User: The target is a BolA family transcriptional regulator from Pseudomonadota: MHPDEIKKMIESNIPDSEVVVTGDGRHFEATVISSLFEGMSLLARQRHVYGTLGDNIHNGNIHALSIKAKTPSDRT

The starting design is this 81-residue minibinder: SSSEEDLVRKIMKLLDRLLEKMGEVIYLDPKGFKSSEVLEFAEEVIEEAKNKGNLSEKTREIIEKIEDLMEELKELAEEEN

Predicted starting complex, target first:
């Protein structure tokens, strides 16, 4: 799976988000910034972003993806 | 501090195991979180695991290990300030 594909899936399901995905082909890191996350716990944010990836998580197309889900005020 | 980083790494590894036993496919990278974020995340995951009920002995042992490490991390954070 290419980082750009992961980025597109997240962006498509979280409109008006800022998404950066990096990876070395084995491990991926996504930073997702959206006001959607305001009032959401860290676990709820993780689940929401993972939910945008659908079957790709369960079928192993995406195996090692760490997520930093932030609000605009959390930036920096 | 390297001791703080070691505790964060151990906690996150055990959290991955706990999440897996809960049927979650979430991967945690220790380098992506501050100590305070790790503590908050760990508290939430453990609370949810306990609310499911009927935990296996192995799952309870994992929770206890995480809770012990969380106390060590809290003490280190207090000593640095």
């Amino acid at each position: 799976m290419h980082p750009d594909e992961i980025k597109k899936m997240i962006e498509s399901n979280i409109p008006d988000s800022e998404v950066v995905v990096t990876g070395d082909g084995r491990h991926f890191e996504a930073t997702v910034i959206s006001s959607l996350f305001e009032g959401m716990s860290l676990l709820a944010r993780q689940r929401h972003v993972y939910g945008t990836l659908g079957d790709n998580i369960h079928n192993g197309n995406i195996h090692a993806l760490s997520i930093k889900a932030k609000t605009p005020s959390d930036r920096t | 501090s390297s001791s703080e980083e070691d505790l964060v790494r151990k906690i996150m590894k055990l959290l991955d195991r706990l999440l897996e036993k809960m049927g979650e496919v979430i991967y945690l990278d220790p380098k992506g979180f501050k100590s305070s974020e790790v503590l908050e995340f760990a508290e939430e995951v453990i609370e949810e695991a306990k609310n499911k009920g009927n935990l296996s002995e192995k799952t309870r042992e994992i929770i206890e290990k995480i809770e012990d490490l969380m106390e060590e991390l809290k003490e280190l954070a207090e000593e640095e300030n």

Where do they meet?

Reply: The binder's loop after its first helix lies against target Q46, Y50, I57 and the strand around S66. Its second helix covers target L42 and L43, while binder E24 and E48 form salt bridges with target R47. All structures and binding effects here come from computer modelling, not measurement.

User: The first candidate changes the binder's Y to W at position 27 and F to Y at position 41. What happens?

Reply: Predicted binding is essentially unchanged. In the loop, W27 keeps the backbone hydrogen bond to target Y50, and in the second helix, Y41 still meets target L42, L43 and Q46. Binder E44 loses a hydrogen bond to the target L43 backbone. The starting design remains the running best.

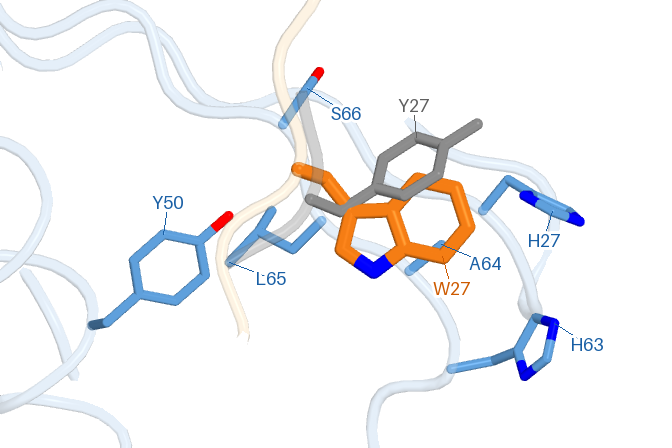
Y to W at position 27 near target Y50, A64, L65 and S66, with the old side chain gray, the new one orange and target residues blue. In every panel, a dashed line is a polar contact in that particular model; the discussion ignores those that don't recur across predictions.

User: What about E to Y at position 24 with E to I at position 48?

Reply: This candidate is predicted to bind worse and is dropped. Both glutamates pair with target R47, and neither replacement carries a negative charge. Losing those salt bridges is a plausible cause, though the model cannot place this binder reliably.

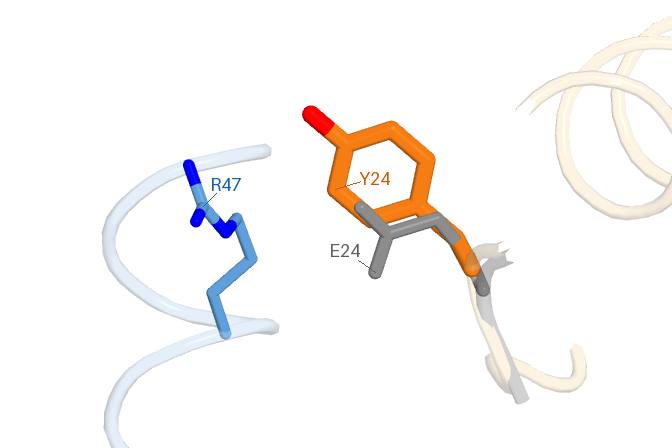
E to Y at position 24, with target R47.

User: And F to I at position 41 with N to Q at position 81?

Reply: Predicted binding is improved, and this becomes the running best. Where F41 spans target L42, L43 and Q46, the smaller I41 touches only L42. The loop's contacts shift: binder I26 moves from target Q46 to R47, L28 reaches Q46, and D29 hydrogen-bonds to target S66. Binder Y27 leaves target L65, and E44 loses its backbone bond to target L43. Position 81, at the chain's end, makes no lasting contact, so I41 is the likelier cause, but the changes are not separated.

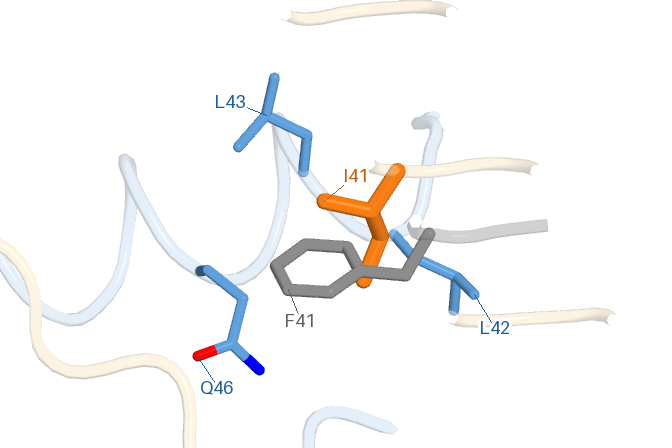
F to I at position 41, with target L42, L43 and Q46.

User: What does G to N at position 32 do on top of that?

Reply: It is predicted to strengthen binding, giving a new running best. The loop glycine has no stable contact, whereas asparagine hydrogen-bonds to target S66 and the I67 backbone and rests against K68. Its short amide can both donate and accept hydrogen bonds, which probably suits this strand. Binder F33 also gains contact with target L42.

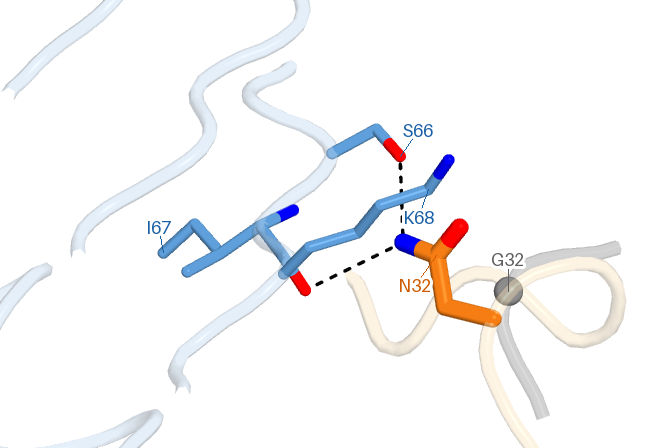
G to N at position 32, with target S66, I67 and K68.

User: Next is I to V at position 11 with L to A at position 76.

Reply: Predicted binding stays about the same, so neither is kept. These positions, in the first and third helices, stay clear of the target before and after.

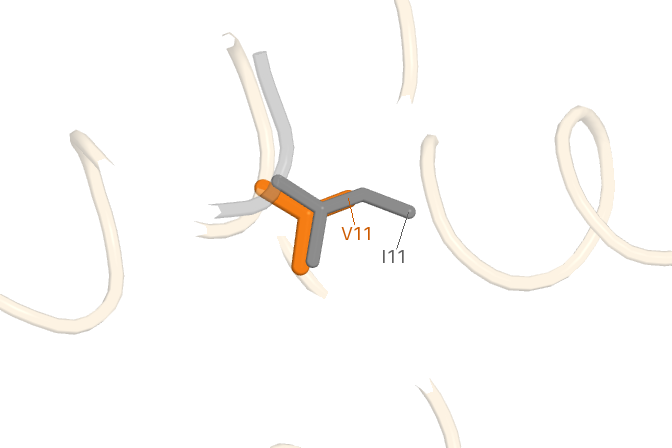
I to V at position 11, with no target residue close enough to draw.

User: How about K to A at position 21 with V to P at position 25?

Reply: Predicted binding is reduced, and the running best stands. Position 21, in the first helix, is off the interface. Loop residue V25 sits against target I57, but proline only grazes target Y50. That lost hydrophobic contact may outweigh binder E24's added packing against target R47.

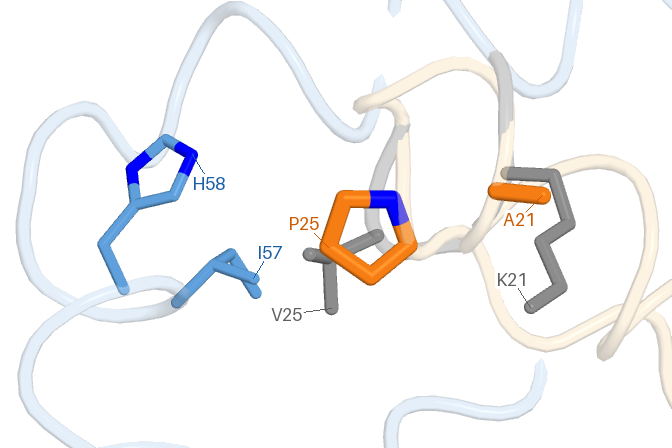
V to P at position 25 and K to A at position 21, with target I57 and H58.

User: L to R at position 28 with E to A at position 44?

Reply: The pair is predicted to weaken binding sharply and is discarded. Loop residue L28 lies against target Q46, while E44, in the second helix, hydrogen-bonds to target S41 and touches L43. Alanine cannot make that side-chain bond, and arginine puts a charge in place of a hydrophobic group. With no dependable pose, either could be responsible.

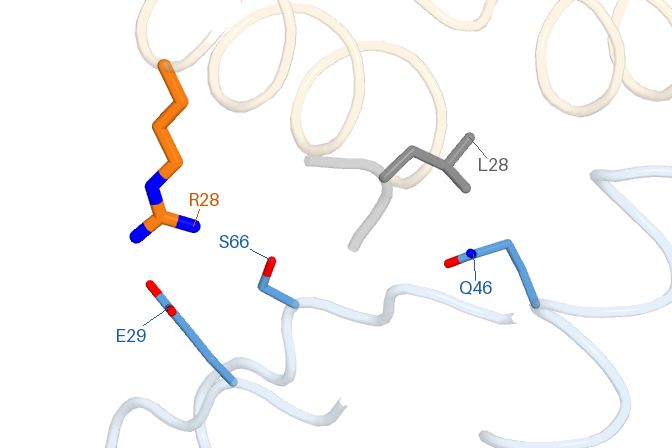
L to R at position 28, laid onto the earlier design's pose, with target E29, Q46 and S66.

User: Y to I at position 27 with F to T at position 33?

Reply: This one is predicted to bind far worse and is set aside. In the running best, Y27 meets target Y50 and S66, and F33 covers target L42 and Q46. Removing both rings from the loop probably costs packing surface, but the new pose is too uncertain to tell.

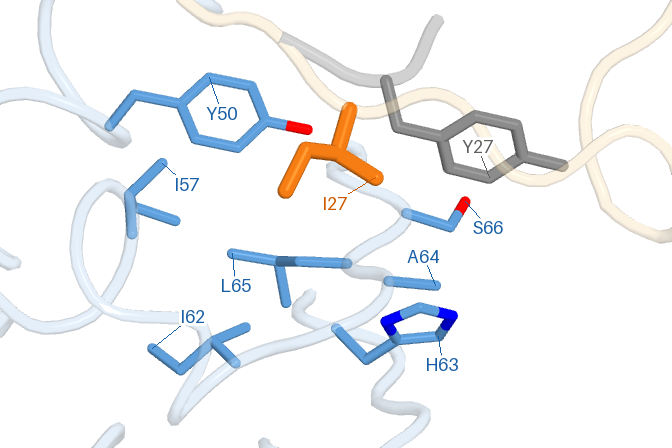
Y to I at position 27, with target Y50, I57, A64 and S66.

User: What about K to S at position 13?

Reply: Predicted binding is effectively unchanged, and K13 stays. Neither residue at this first-helix position engages the target.

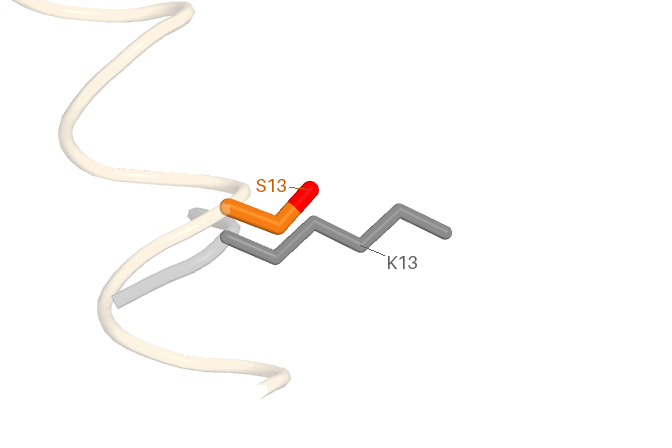
K to S at position 13, with no target residue near enough to show.

User: And N to R at position 32?

Reply: Predicted binding is greatly reduced, so N32 stays. Arginine still hydrogen-bonds to target S66 and touches I67 and K68, but the bond to the I67 backbone is gone. Its length may spoil that geometry, and its positive charge may sit poorly beside target K68.

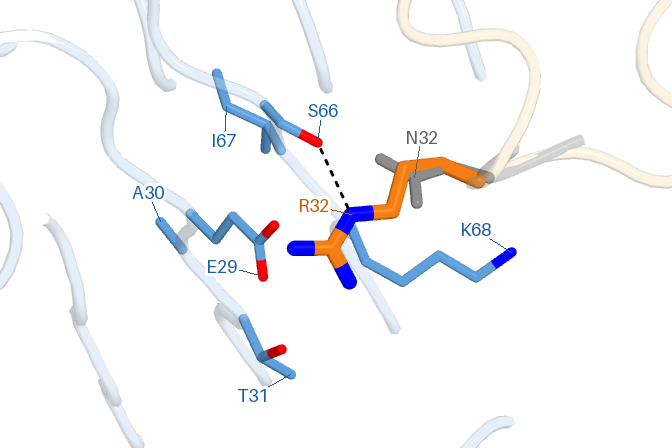
N to R at position 32, with target S66, I67 and K68.

User: L to S at position 19 with D to Q at position 29?

Reply: Together they are predicted to weaken binding considerably, and neither is kept. Position 19, in the first helix, loses a marginal contact with target R47. Q29 touches target S66 without aspartate's hydrogen bond. Other loop contacts go too: binder V25 with target I57, Y27 with S66, and N32 with the I67 backbone. The longer side chain at 29 may unsettle the loop, or losing L19 may loosen the fold.

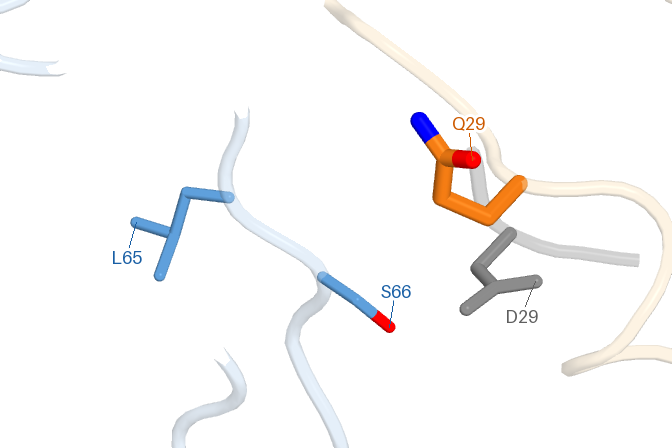
D to Q at position 29, with target L65 and S66.

User: D to N at position 29 with E to A at position 44?

Reply: Predicted binding is much reduced, leaving the running best in place. N29 keeps the hydrogen bond to target S66, but A44 loses the one to target S41 and only brushes L43. Binder F33 also leaves target L42. This points toward position 44, although losing the charge at 29 could matter too.

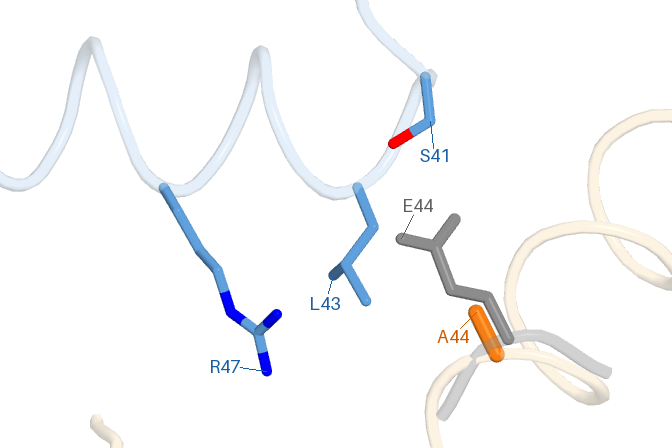
E to A at position 44, with target S41, L43 and R47.

User: I to F at position 41 with E to H at position 44?

Reply: The candidate is predicted to bind much worse and is dropped. F41 adds target L43 to its contact with L42, but H44 hardly reaches target S41 or L43 and loses glutamate's hydrogen bond. Two rings a helical turn apart may fit this patch poorly.

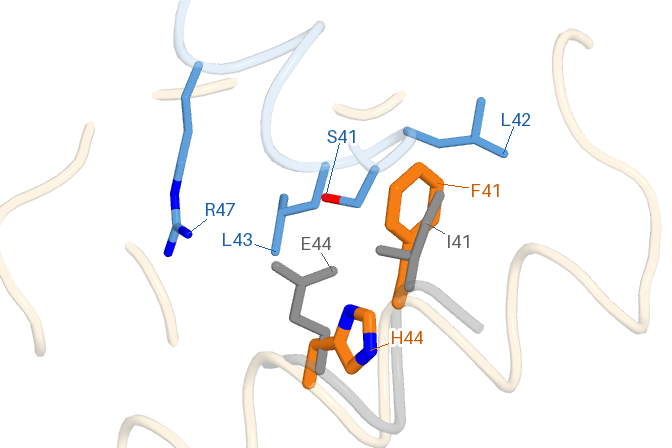
I to F at position 41 and E to H at position 44, with target S41, L42, L43 and R47.

User: E to F at position 24 with I to F at position 41?

Reply: Predicted binding is strongly reduced, so neither carries forward. F24 lies against target R47 but cannot form a salt bridge. F41 again reaches target L43, and binder Y27 regains target L65. The loop contacts that arrive with I41 disappear: I26 with target R47, L28 with Q46, and D29's bond to S66. That suggests the smaller residue helps seat the loop, though the lost charge may contribute.

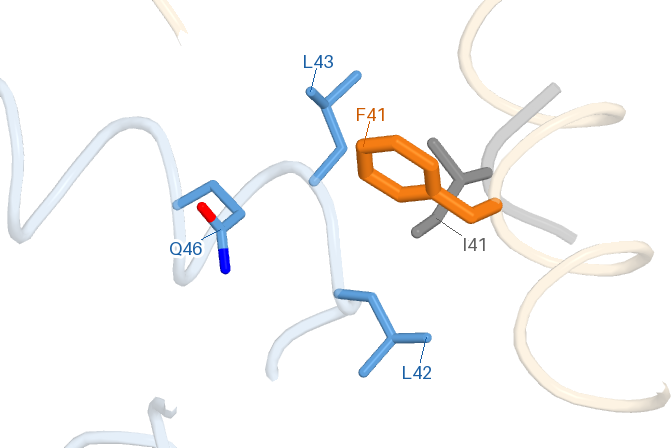
I to F at position 41, with target L42, L43 and Q46.

User: D to L at position 29 with E to Q at position 44?

Reply: These are predicted to weaken binding greatly and are discarded. Q44 preserves glutamate's contacts with target S41 and L43, but L29 cannot hydrogen-bond to target S66 through its side chain. Binder Y27 loses target S66, and F33 loses target L42. Both changes remove a negative charge, so the missing bond may be only part of the reason.

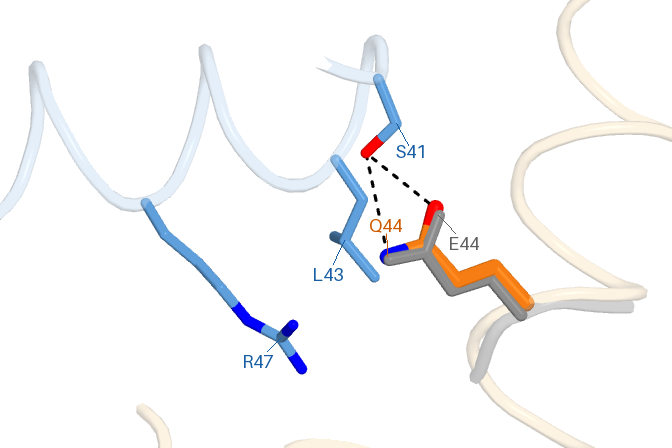
E to Q at position 44, with target S41, L43 and R47.

User: E to G at position 24 with E to D at position 40?

Reply: Predicted binding is reduced, and the running best holds. Glycine gives up the salt bridge to target R47, while D40, in the second helix, loses only a faint contact with target L42. The salt bridge seems the larger loss.

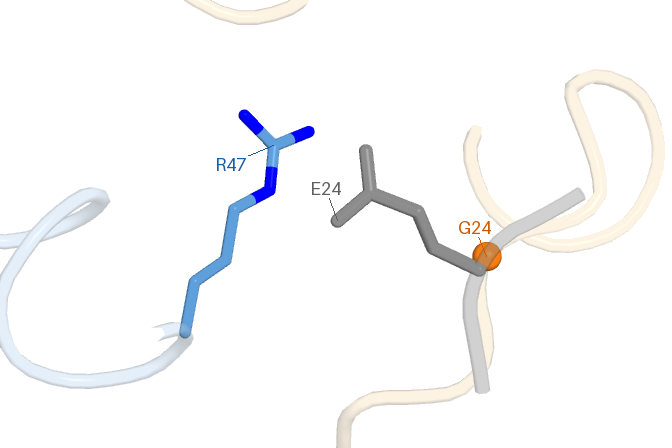
E to G at position 24, with target R47.

User: What about E to D at position 48?

Reply: Predicted binding barely moves, so E48 stays. Aspartate keeps the salt bridge from the second helix to target R47, suggesting that either acid can serve here.

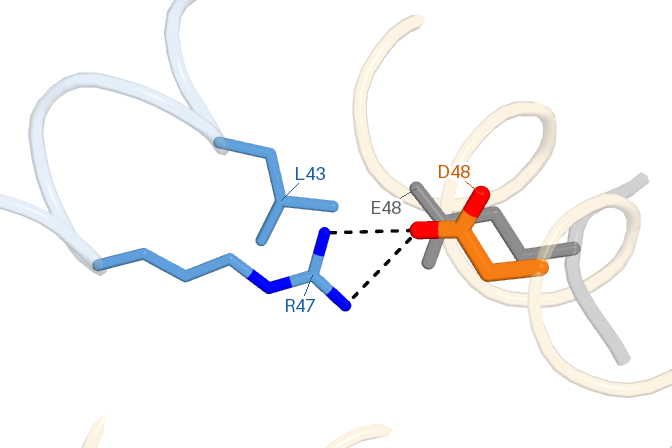
E to D at position 48, with target L43 and R47.

User: And V to P at position 25 alone?

Reply: It is predicted to bind worse and is not kept. Proline only skims target Y50, I57 and H58, where valine sits firmly against I57. Its ring also constrains the backbone, which may hinder the loop's fit.

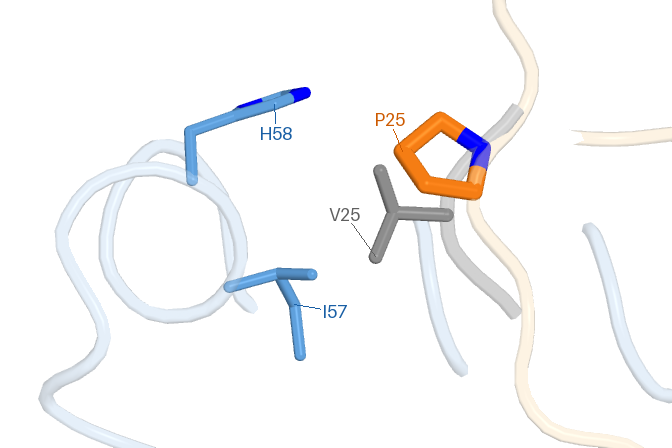
V to P at position 25, with target I57 and H58.

User: Which design comes out best overall?

Reply: The one with G to N at position 32, F to I at position 41 and N to Q at position 81. It is predicted to bind far better than the start, and the model is confident in its interface. Its sequence is: SSSEEDLVRKIMKLLDRLLEKMGEVIYLDPKNFKSSEVLEIAEEVIEEAKNKGNLSEKTREIIEKIEDLMEELKELAEEEQ

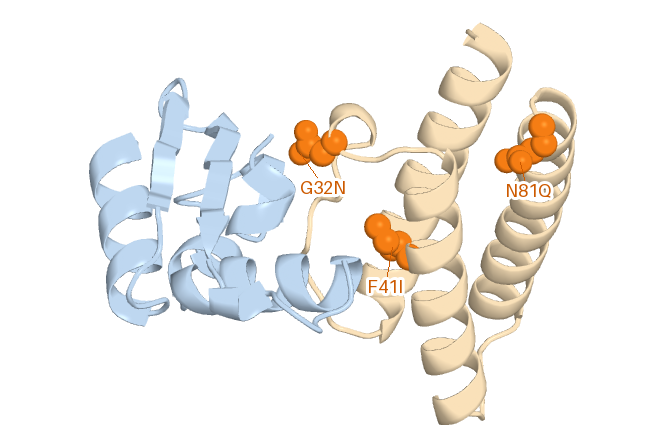
The final complex, with the target pale blue, the binder pale orange and side chains that differ from the start as orange spheres.

User: So what does this target want from a binder?

Reply: The predictions favor short polar side chains along the target's strand: binder N32 for S66 and the I67 backbone, and D29 for S66. They also favor acids at binder positions 24 and 48 for target R47, and E44 for target S41.

Hydrophobic packing completes the modelled interface: binder V25 on target I57, I26 on R47 and Y50, L28 on Q46, an aromatic at 27 by S66, F33 and a compact I41 on L42, and V45 on L43.

The predictions argue most directly against arginine at 32 and proline at 25. Removing the acids at 24, 29 or 44, restoring phenylalanine at 41, or stripping the loop's aromatic rings also looks unfavorable, though that evidence comes only from paired changes.